Designing a minibinder against a beta-ketoacyl synthase domain

How can a small protein grip a surface that mixes an exposed strand edge, greasy side chains and charged arginines? Each calls for different chemistry. The target is the N-terminal domain of a Burkholderiaceae beta-ketoacyl synthase. All structures and outcomes here are computed predictions, not measurements.

Target sequence: MTGETLAWARGYAIVDSCERRSMAYEQLDPEIGNGLRNADPTVWPVLDSVAALYRANRARLEPHRDHVGMIHYGSAYPKAIAQRVIADMSRNGRVSPAAFINANAGAALSICCTRFGFRGPTMNLTMPAASARTLVDVLAARWLGQGSARYLILVAADFEAAADIRVTGTLIRRLDLG

Starting 72-residue binder: MKSLKEALKEFVRKLKKKGFNFALLDFLLDGYIVSVVTTEESVDSNLESLIEDFGFSEEEILSKIKENEKLN

Folding the sequences together gives this model.
């Protein structure tokens, strides 16, 4: 797979991966999705993908939660809030800094960290996944190389169409042999 | 960087006492949002990346921390 080859060239190994698509809230495991019915629909497939990776790798991840980090990136974020902010700027020429900051683009990231207890380094980037790739690779190399993360979960979430989301979750670690 | 790390660690610890496991900071960069979810364990790494990989100044980051402290 192209992602596996690229990971090895960059000095990290892919431990596991999964894919998710747009989903209804009712398809989410109730234990994972408790309280999230009113979250933005972009949150659900991200949360489901991270849950799948965590459950399949619990023995690896659970003892090292303080060093499990996460990078969430891509174009699939709460667009309704972003569109409202843009519309307000067009009409009024102003958007309050607080409204923009609280657009909740990092909701999927913070929910995952809370639900799974990940306390390692994190980043959320709202740029399209292809545009973010170099930055994501730099962050991954830095955090794994420095040991601030023992594992990273990379979650790319993009719209392929207006309501069609593709989420690719990838669990990685340093290739270094310990 | 030393006083910035101390400011963020203090903010994270204050939030932890209130029952929150992290501090969320959002930054605007060239029309995109950059967000970090920060725990005591991730303060140093998240700050280093904000500065080294994204080019935010220490003043920008400190201002964001103070804004979030005021709102909480």
């Amino acid at each position: 797979m192209t992602g596996e080859t690229l990971a090895w060239a960059r000095g990290y190994a892919i431990v596991d991966s999964c894919e998710r698509r747009s989903m209804a809230y009712e398809q989410l495991d109730p234990e994972i999705g408790n309280g999230l019915r009113n979250a933005d629909p972009t949150v659900w497939p991200v949360l489901d993908s991270v849950a799948a990776l965590y459950r399949a790798n619990r023995a690896r991840l659970e003892p090292h939660r303080d060093h499990v980090g996460m990078i969430h990136y891509g174009s699939a974020y709460p667009k309704a809030i972003a569109q409202r902010v843009i519309a307000d700027m067009s009409r009024n020429g102003r958007v309050s800094p607080a409204a923009f900051i609280n657009a909740n683009a990092g909701a999927a990231l913070s929910i995952c960290c809370t639900r799974f207890g990940f306390r390692g380094p994190t980043m959320n980037l709202t740029m399209p996944a292809a545009s973010a790739r170099t930055l994501v690779d730099v962050l991954a190399a830095r955090w794994l190389g420095q040991g601030s993360a023992r594992y990273l979960i990379l979650v790319a979430a993009d719209f392929e169409a207006a309501a069609d989301i593709r989420v690719t979750g990838t669990l990685i670690r340093r290739l270094d042999l310990g | 960087m030393k006083s910035l790390k101390e400011a963020l660690k203090e903010f994270v610890r204050k939030l932890k006492k209130k029952g929150f496991n992290f501090a969320l900071l959002d930054f605007l960069l060239d029309g995109y949002i950059v967000s970090v979810v920060t725990t005591e364990e991730s303060v140093d790494s998240n700050l280093e990346s904000l500065i080294e990989d994204f080019g935010f100044s220490e003043e920008e980051i400190l201002s964001k921390i103070k804004e979030n402290e005021k709102l909480n």

Each candidate makes two swaps in the parent, the best design so far. Swapped residues are always the binder's.

1. Problem: What happens with Ile33→Val in the second strand and Phe54→Trp in the second helix? Solution: The candidate is predicted to bind much more weakly, with no reliable placement on the target. In the parent, Ile33 pairs with target Thr126, and Phe54 rests against target Met123, Leu125, Leu135 and Leu139. Tryptophan may overcrowd that patch, though valine could share the blame.

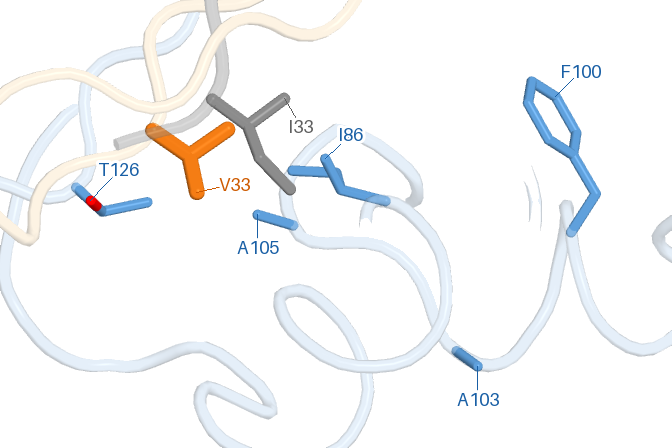
Ile33→Val near target Ala105 and Thr126, with the old side chain gray, the new one orange and target residues blue. These views use one predicted model apiece and draw its polar contacts as dashes; the discussion ignores those that don't recur across predictions.

2. Problem: How do Glu41→Arg and Ser45→Asn, both in the second helix, fare? Solution: Predicted binding is much weaker. Position 41 trades a salt bridge with target Arg119 for one with Asp66, and Asn45 reaches target Trp143. The binder's Ser42, Asn46 and Glu48 lose contacts, suggesting that larger side chains displace the helix.

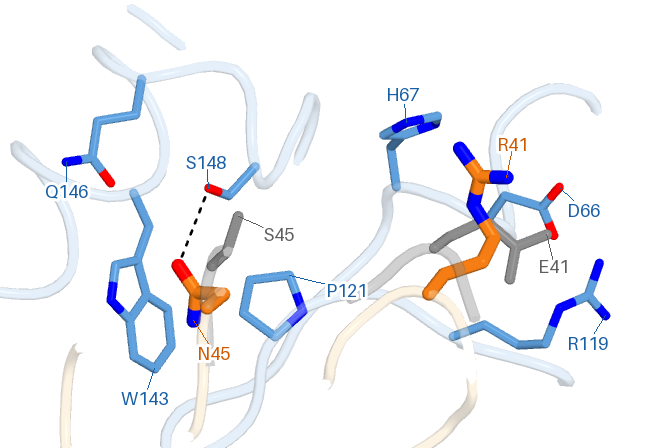
Glu41→Arg and Ser45→Asn near target Asp66, Arg119 and Trp143.

3. Problem: What about Leu28→Lys and Ile33→Met, one in each strand? Solution: This candidate is predicted to bind more weakly. Neither residue at 28 steadily touches the target. Met33 keeps the backbone hydrogen bonds to target Thr126 but loses Ala105, which branched isoleucine may fit better.

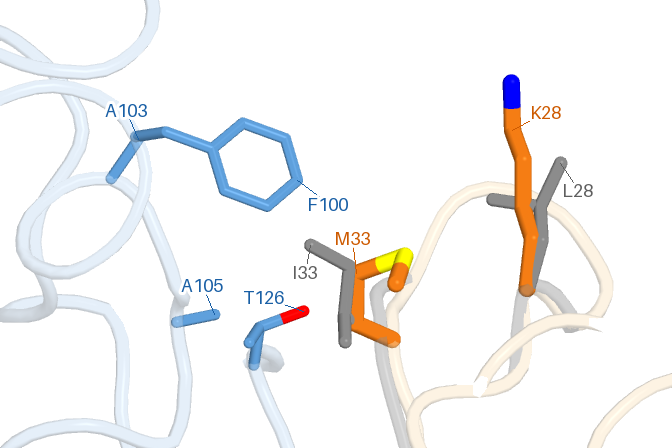
Ile33→Met and Leu28→Lys, with target Ala105 and Thr126.

4. Problem: What follows from Lys16→Gln in the first helix and Ser45→Met? Solution: Much weaker binding is predicted. Gln16 removes a positive charge near target Arg119, ordinarily a relief. Met45 touches more of the target but gives up the hydrogen bond to Ser148, and the binder's Glu48 loses its salt bridge to target Arg142. Bulk at 45 is a plausible cause.

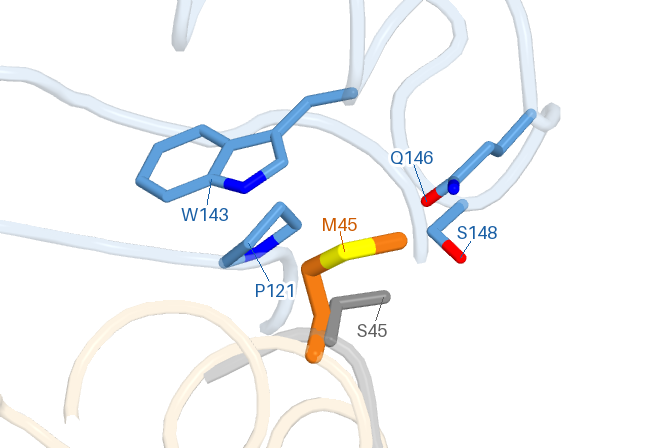
Ser45→Met beside target Pro121, Trp143, Gln146 and Ser148.

5. Problem: What do Tyr32→Leu in the second strand and Glu48→Asp in the second helix do? Solution: The design is predicted to bind more weakly. Leu32 still touches target Met127, but Asp48 loses both the salt bridge to target Arg142 and the hydrogen bond to Gln146. The charge is unchanged, so the shorter reach probably matters.

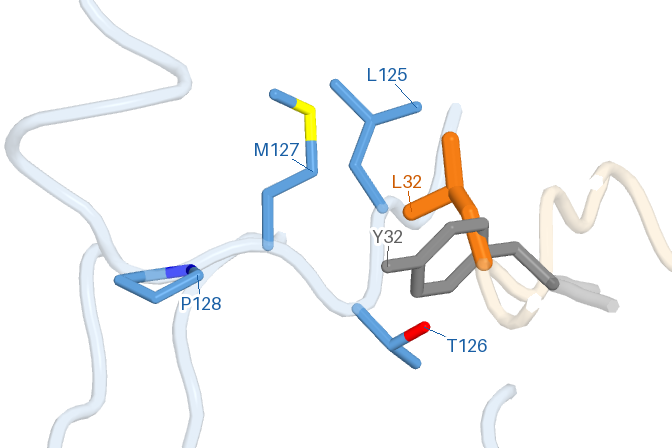
Tyr32→Leu near target Met127 and Pro128.

6. Problem: How does the second helix respond to Leu50→Glu and Asp53→Ala? Solution: The candidate is expected to bind much more weakly, and its pose is uncertain. Leu50 only grazes target Met123 in the parent, while Asp53 pairs with target Arg142. Adding charge beside a greasy patch and deleting a salt bridge could both hurt.

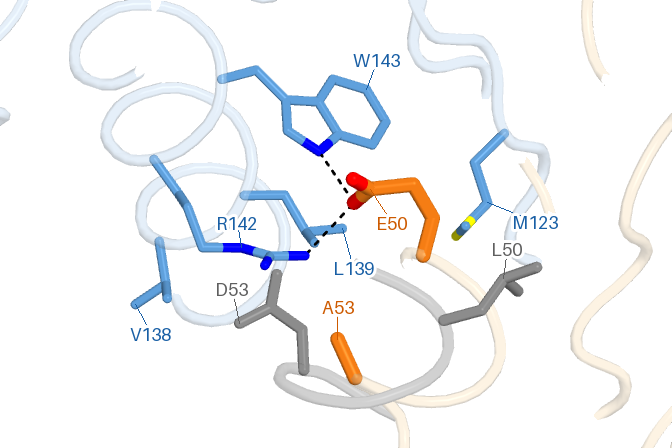
Leu50→Glu and Asp53→Ala near target Met123, Leu139 and Arg142.

7. Problem: And Asn46→Gln with Phe54→Glu, in the same helix? Solution: Predicted binding weakens. Gln46 preserves the hydrogen bond to target Thr122's backbone. Glu54 retains target Met123 but loses all three leucines, as one might expect of a carboxylate facing hydrocarbon.

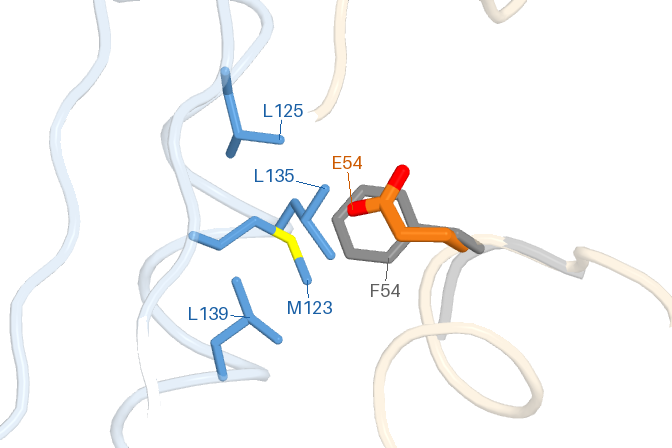
Phe54→Glu beside target Met123, Leu125, Leu135 and Leu139.

8. Problem: What comes of Leu28→Ala and Glu48→Lys? Solution: This one is predicted to bind much more weakly. Position 28 still makes no lasting target contact. Lys48 forfeits the salt bridge to target Arg142 and merely brushes Gln146. The charge reversal is the likelier cause, although Ala28 might affect the binder's fold.

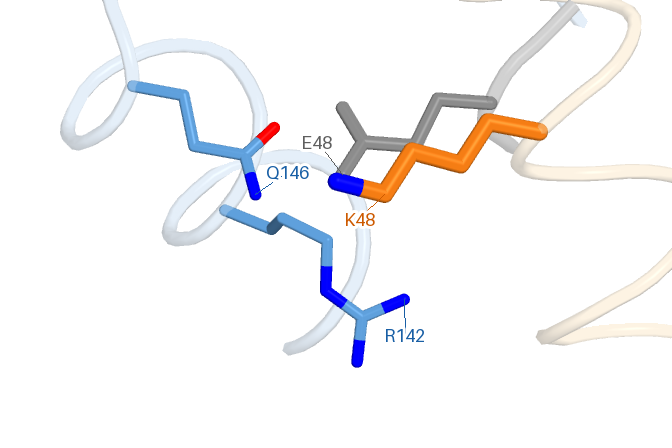
Glu48→Lys near target Arg142 and Gln146.

9. Problem: What if Glu40→Gln accompanies Glu41→Arg? Solution: The candidate is predicted to bind more weakly. Gln40 loses only a marginal contact. Arg41 again pairs with target Asp66, but sits close to the equally positive Arg119. Removing two acids near that arginine seems to outweigh the new salt bridge.

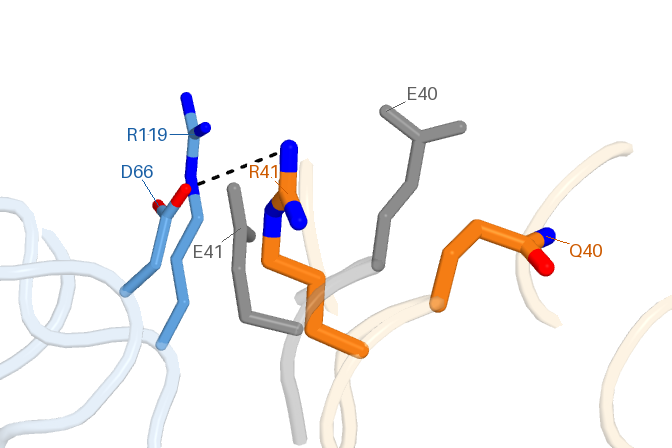
Glu40→Gln and Glu41→Arg near target Asp66 and Arg119.

10. Problem: How do Asn21→Asp, in a loop, and Ser45→Ala fare? Solution: The candidate is predicted to bind more tightly and becomes the parent. Asp21 turns a glancing contact with target Arg119 into a salt bridge. Ala45 gives up the hydrogen bond to target Ser148 but stays against Pro121, suggesting that smallness matters more than a hydroxyl. Either swap could supply the gain.

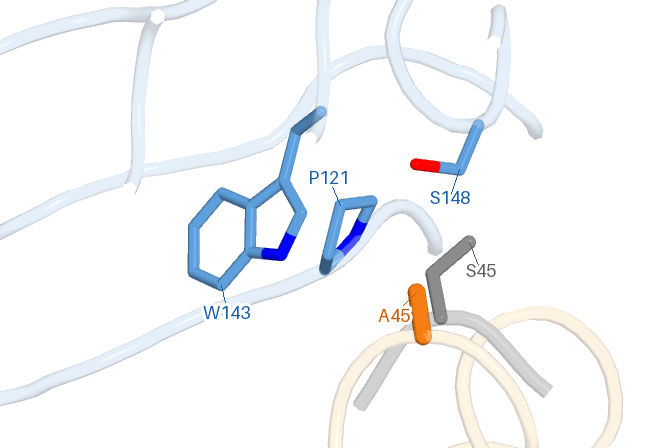
Ser45→Ala beside target Pro121, Trp143 and Ser148.

11. Problem: What do Ile51→Gln in the second helix and Asn68→Thr in the third change? Solution: Predicted binding is about the same, so the parent stays. Position 51 has no steady target contact either way, and Thr68 loses only a faint touch on target Phe100. Both seem peripheral.

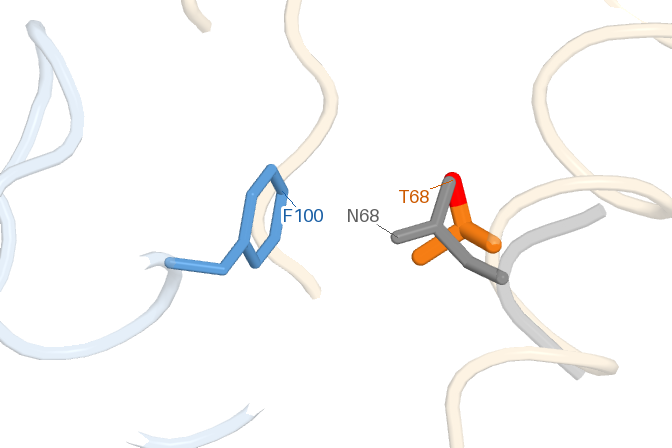
Asn68→Thr near target Phe100.

12. Problem: What about Asp21→Asn with Ala45→Pro? Solution: The design is predicted to bind more weakly. Asn21 surrenders the salt bridge to target Arg119. Pro45 touches target Pro121 and Ser148, but proline lacks the backbone hydrogen a helix uses and may strain it. The two effects cannot be separated.

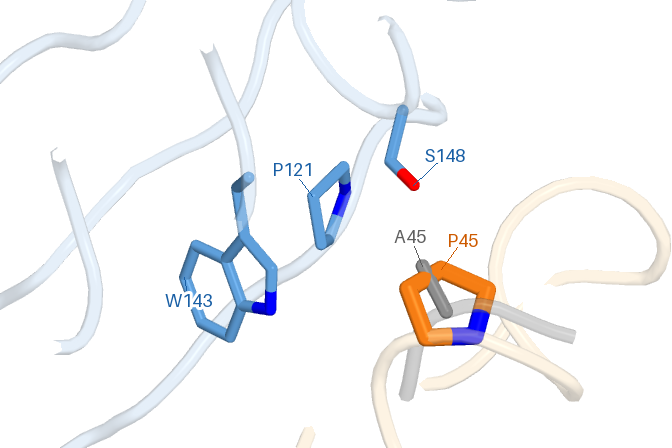
Ala45→Pro beside target Pro121 and Ser148.

13. Problem: What follows from Gly31→Tyr, in a loop, and Asp53→Gln? Solution: Much weaker binding is predicted, and no dependable pose emerges. Neutral glutamine cannot reproduce Asp53's salt bridge with target Arg142. Gly31 makes no steady target contact, but replacing it may distort the turn between the strands.

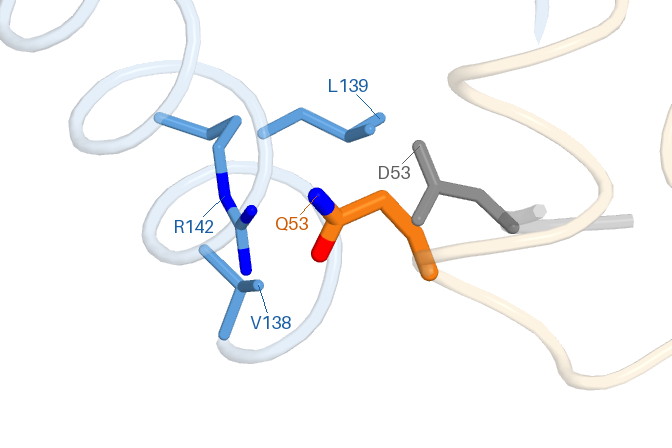
Asp53→Gln near target Val138, Leu139 and Arg142.

14. Problem: How do Tyr32→Lys and Ser49→Thr, the latter in the second helix, compare? Solution: They are predicted to make the design bind more weakly. Lys32 keeps target Met127 but loses Thr126 and Pro128. Thr49 retains the hydrogen bond to target Trp143 and adds packing, yet the binder's Glu48 loses its salt bridge. The extra methyl may nudge the helix.

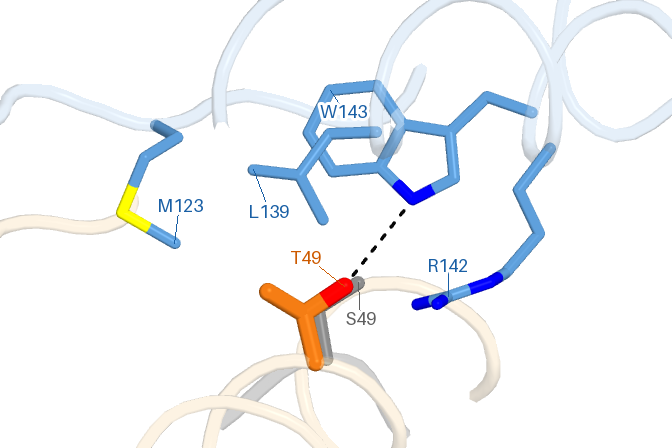
Ser49→Thr among target Met123, Leu139, Arg142 and Trp143.

15. Problem: What happens with Glu41→Gln and Phe54→Leu? Solution: Tighter binding is predicted, and this candidate becomes the parent. Gln41 sheds both the salt bridge with target Arg119 and the repulsion from Asp66, while the binder's Asp21 still pairs with Arg119. Leu54 keeps only target Met123 and Leu135, but the binder's Asn46 and Glu48 gain packing. The helix may sit better, though neither swap is tested alone.

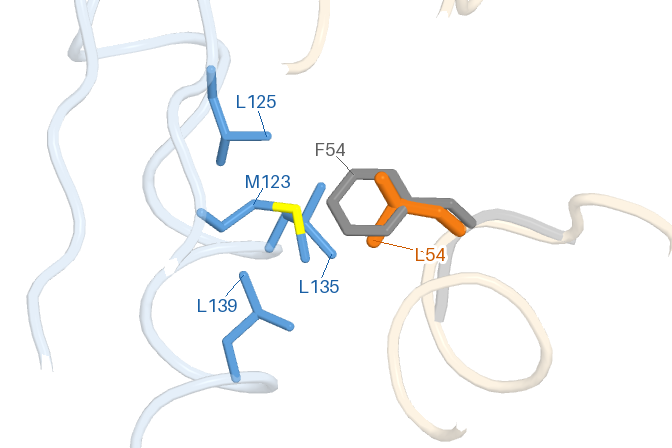
Phe54→Leu near target Met123, Leu125, Leu135 and Leu139.

16. Problem: What do Asp26→Leu and Val34→Tyr, one in each strand, bring? Solution: The candidate is predicted to bind much more weakly. Leu26 gains contact with target Phe100. Tyr34 leaves target Met123 for Met127, and the binder's Tyr32 loses target Pro128. The large ring may disturb the strand's fit.

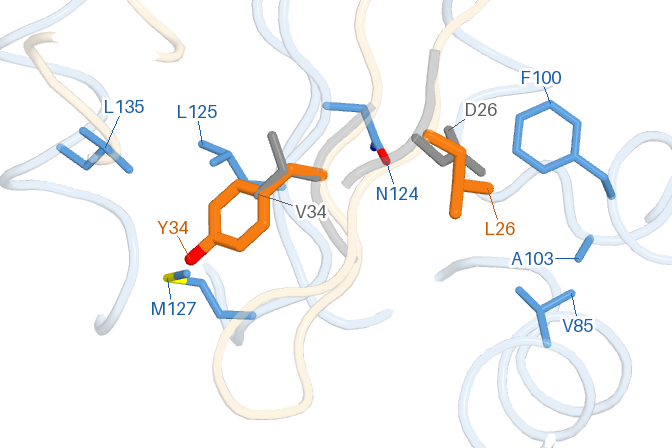
Asp26→Leu and Val34→Tyr near target Phe100, Leu125 and Met127.

The best design is candidate 15, carrying Asn21→Asp, Glu41→Gln, Ser45→Ala and Phe54→Leu. It is predicted to bind much more tightly than the start, with a confidently modelled interface.

Final sequence: MKSLKEALKEFVRKLKKKGFDFALLDFLLDGYIVSVVTTEQSVDANLESLIEDLGFSEEEILSKIKENEKLN

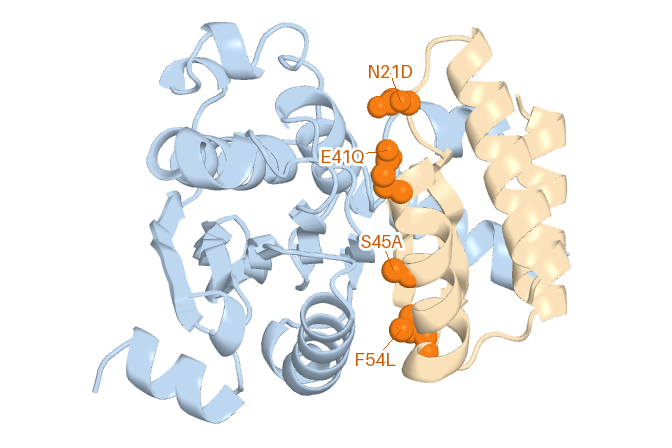
The final complex, with the target pale blue, the binder pale orange and changed side chains as orange spheres.

What does this target want? The predictions favor a binder strand whose Ile33, Ser35 and Val37 hydrogen-bond along target residues 122 to 126, with Tyr32 and compact Val34 providing packing. They favor acids facing the target's arginines: Asp21 at Arg119, and Glu48 and Asp53 at Arg142. Along the binder's helix, they favor neutral Gln41 between opposite charges, small residues at 45 and 49, and a moderate hydrophobe at 54. Since swaps come in pairs, individual preferences remain inferences, but the predictions argue against positive charge at 41 or 48, losing the acid at 53, bulk at 34 or 45, and tryptophan or glutamate at 54.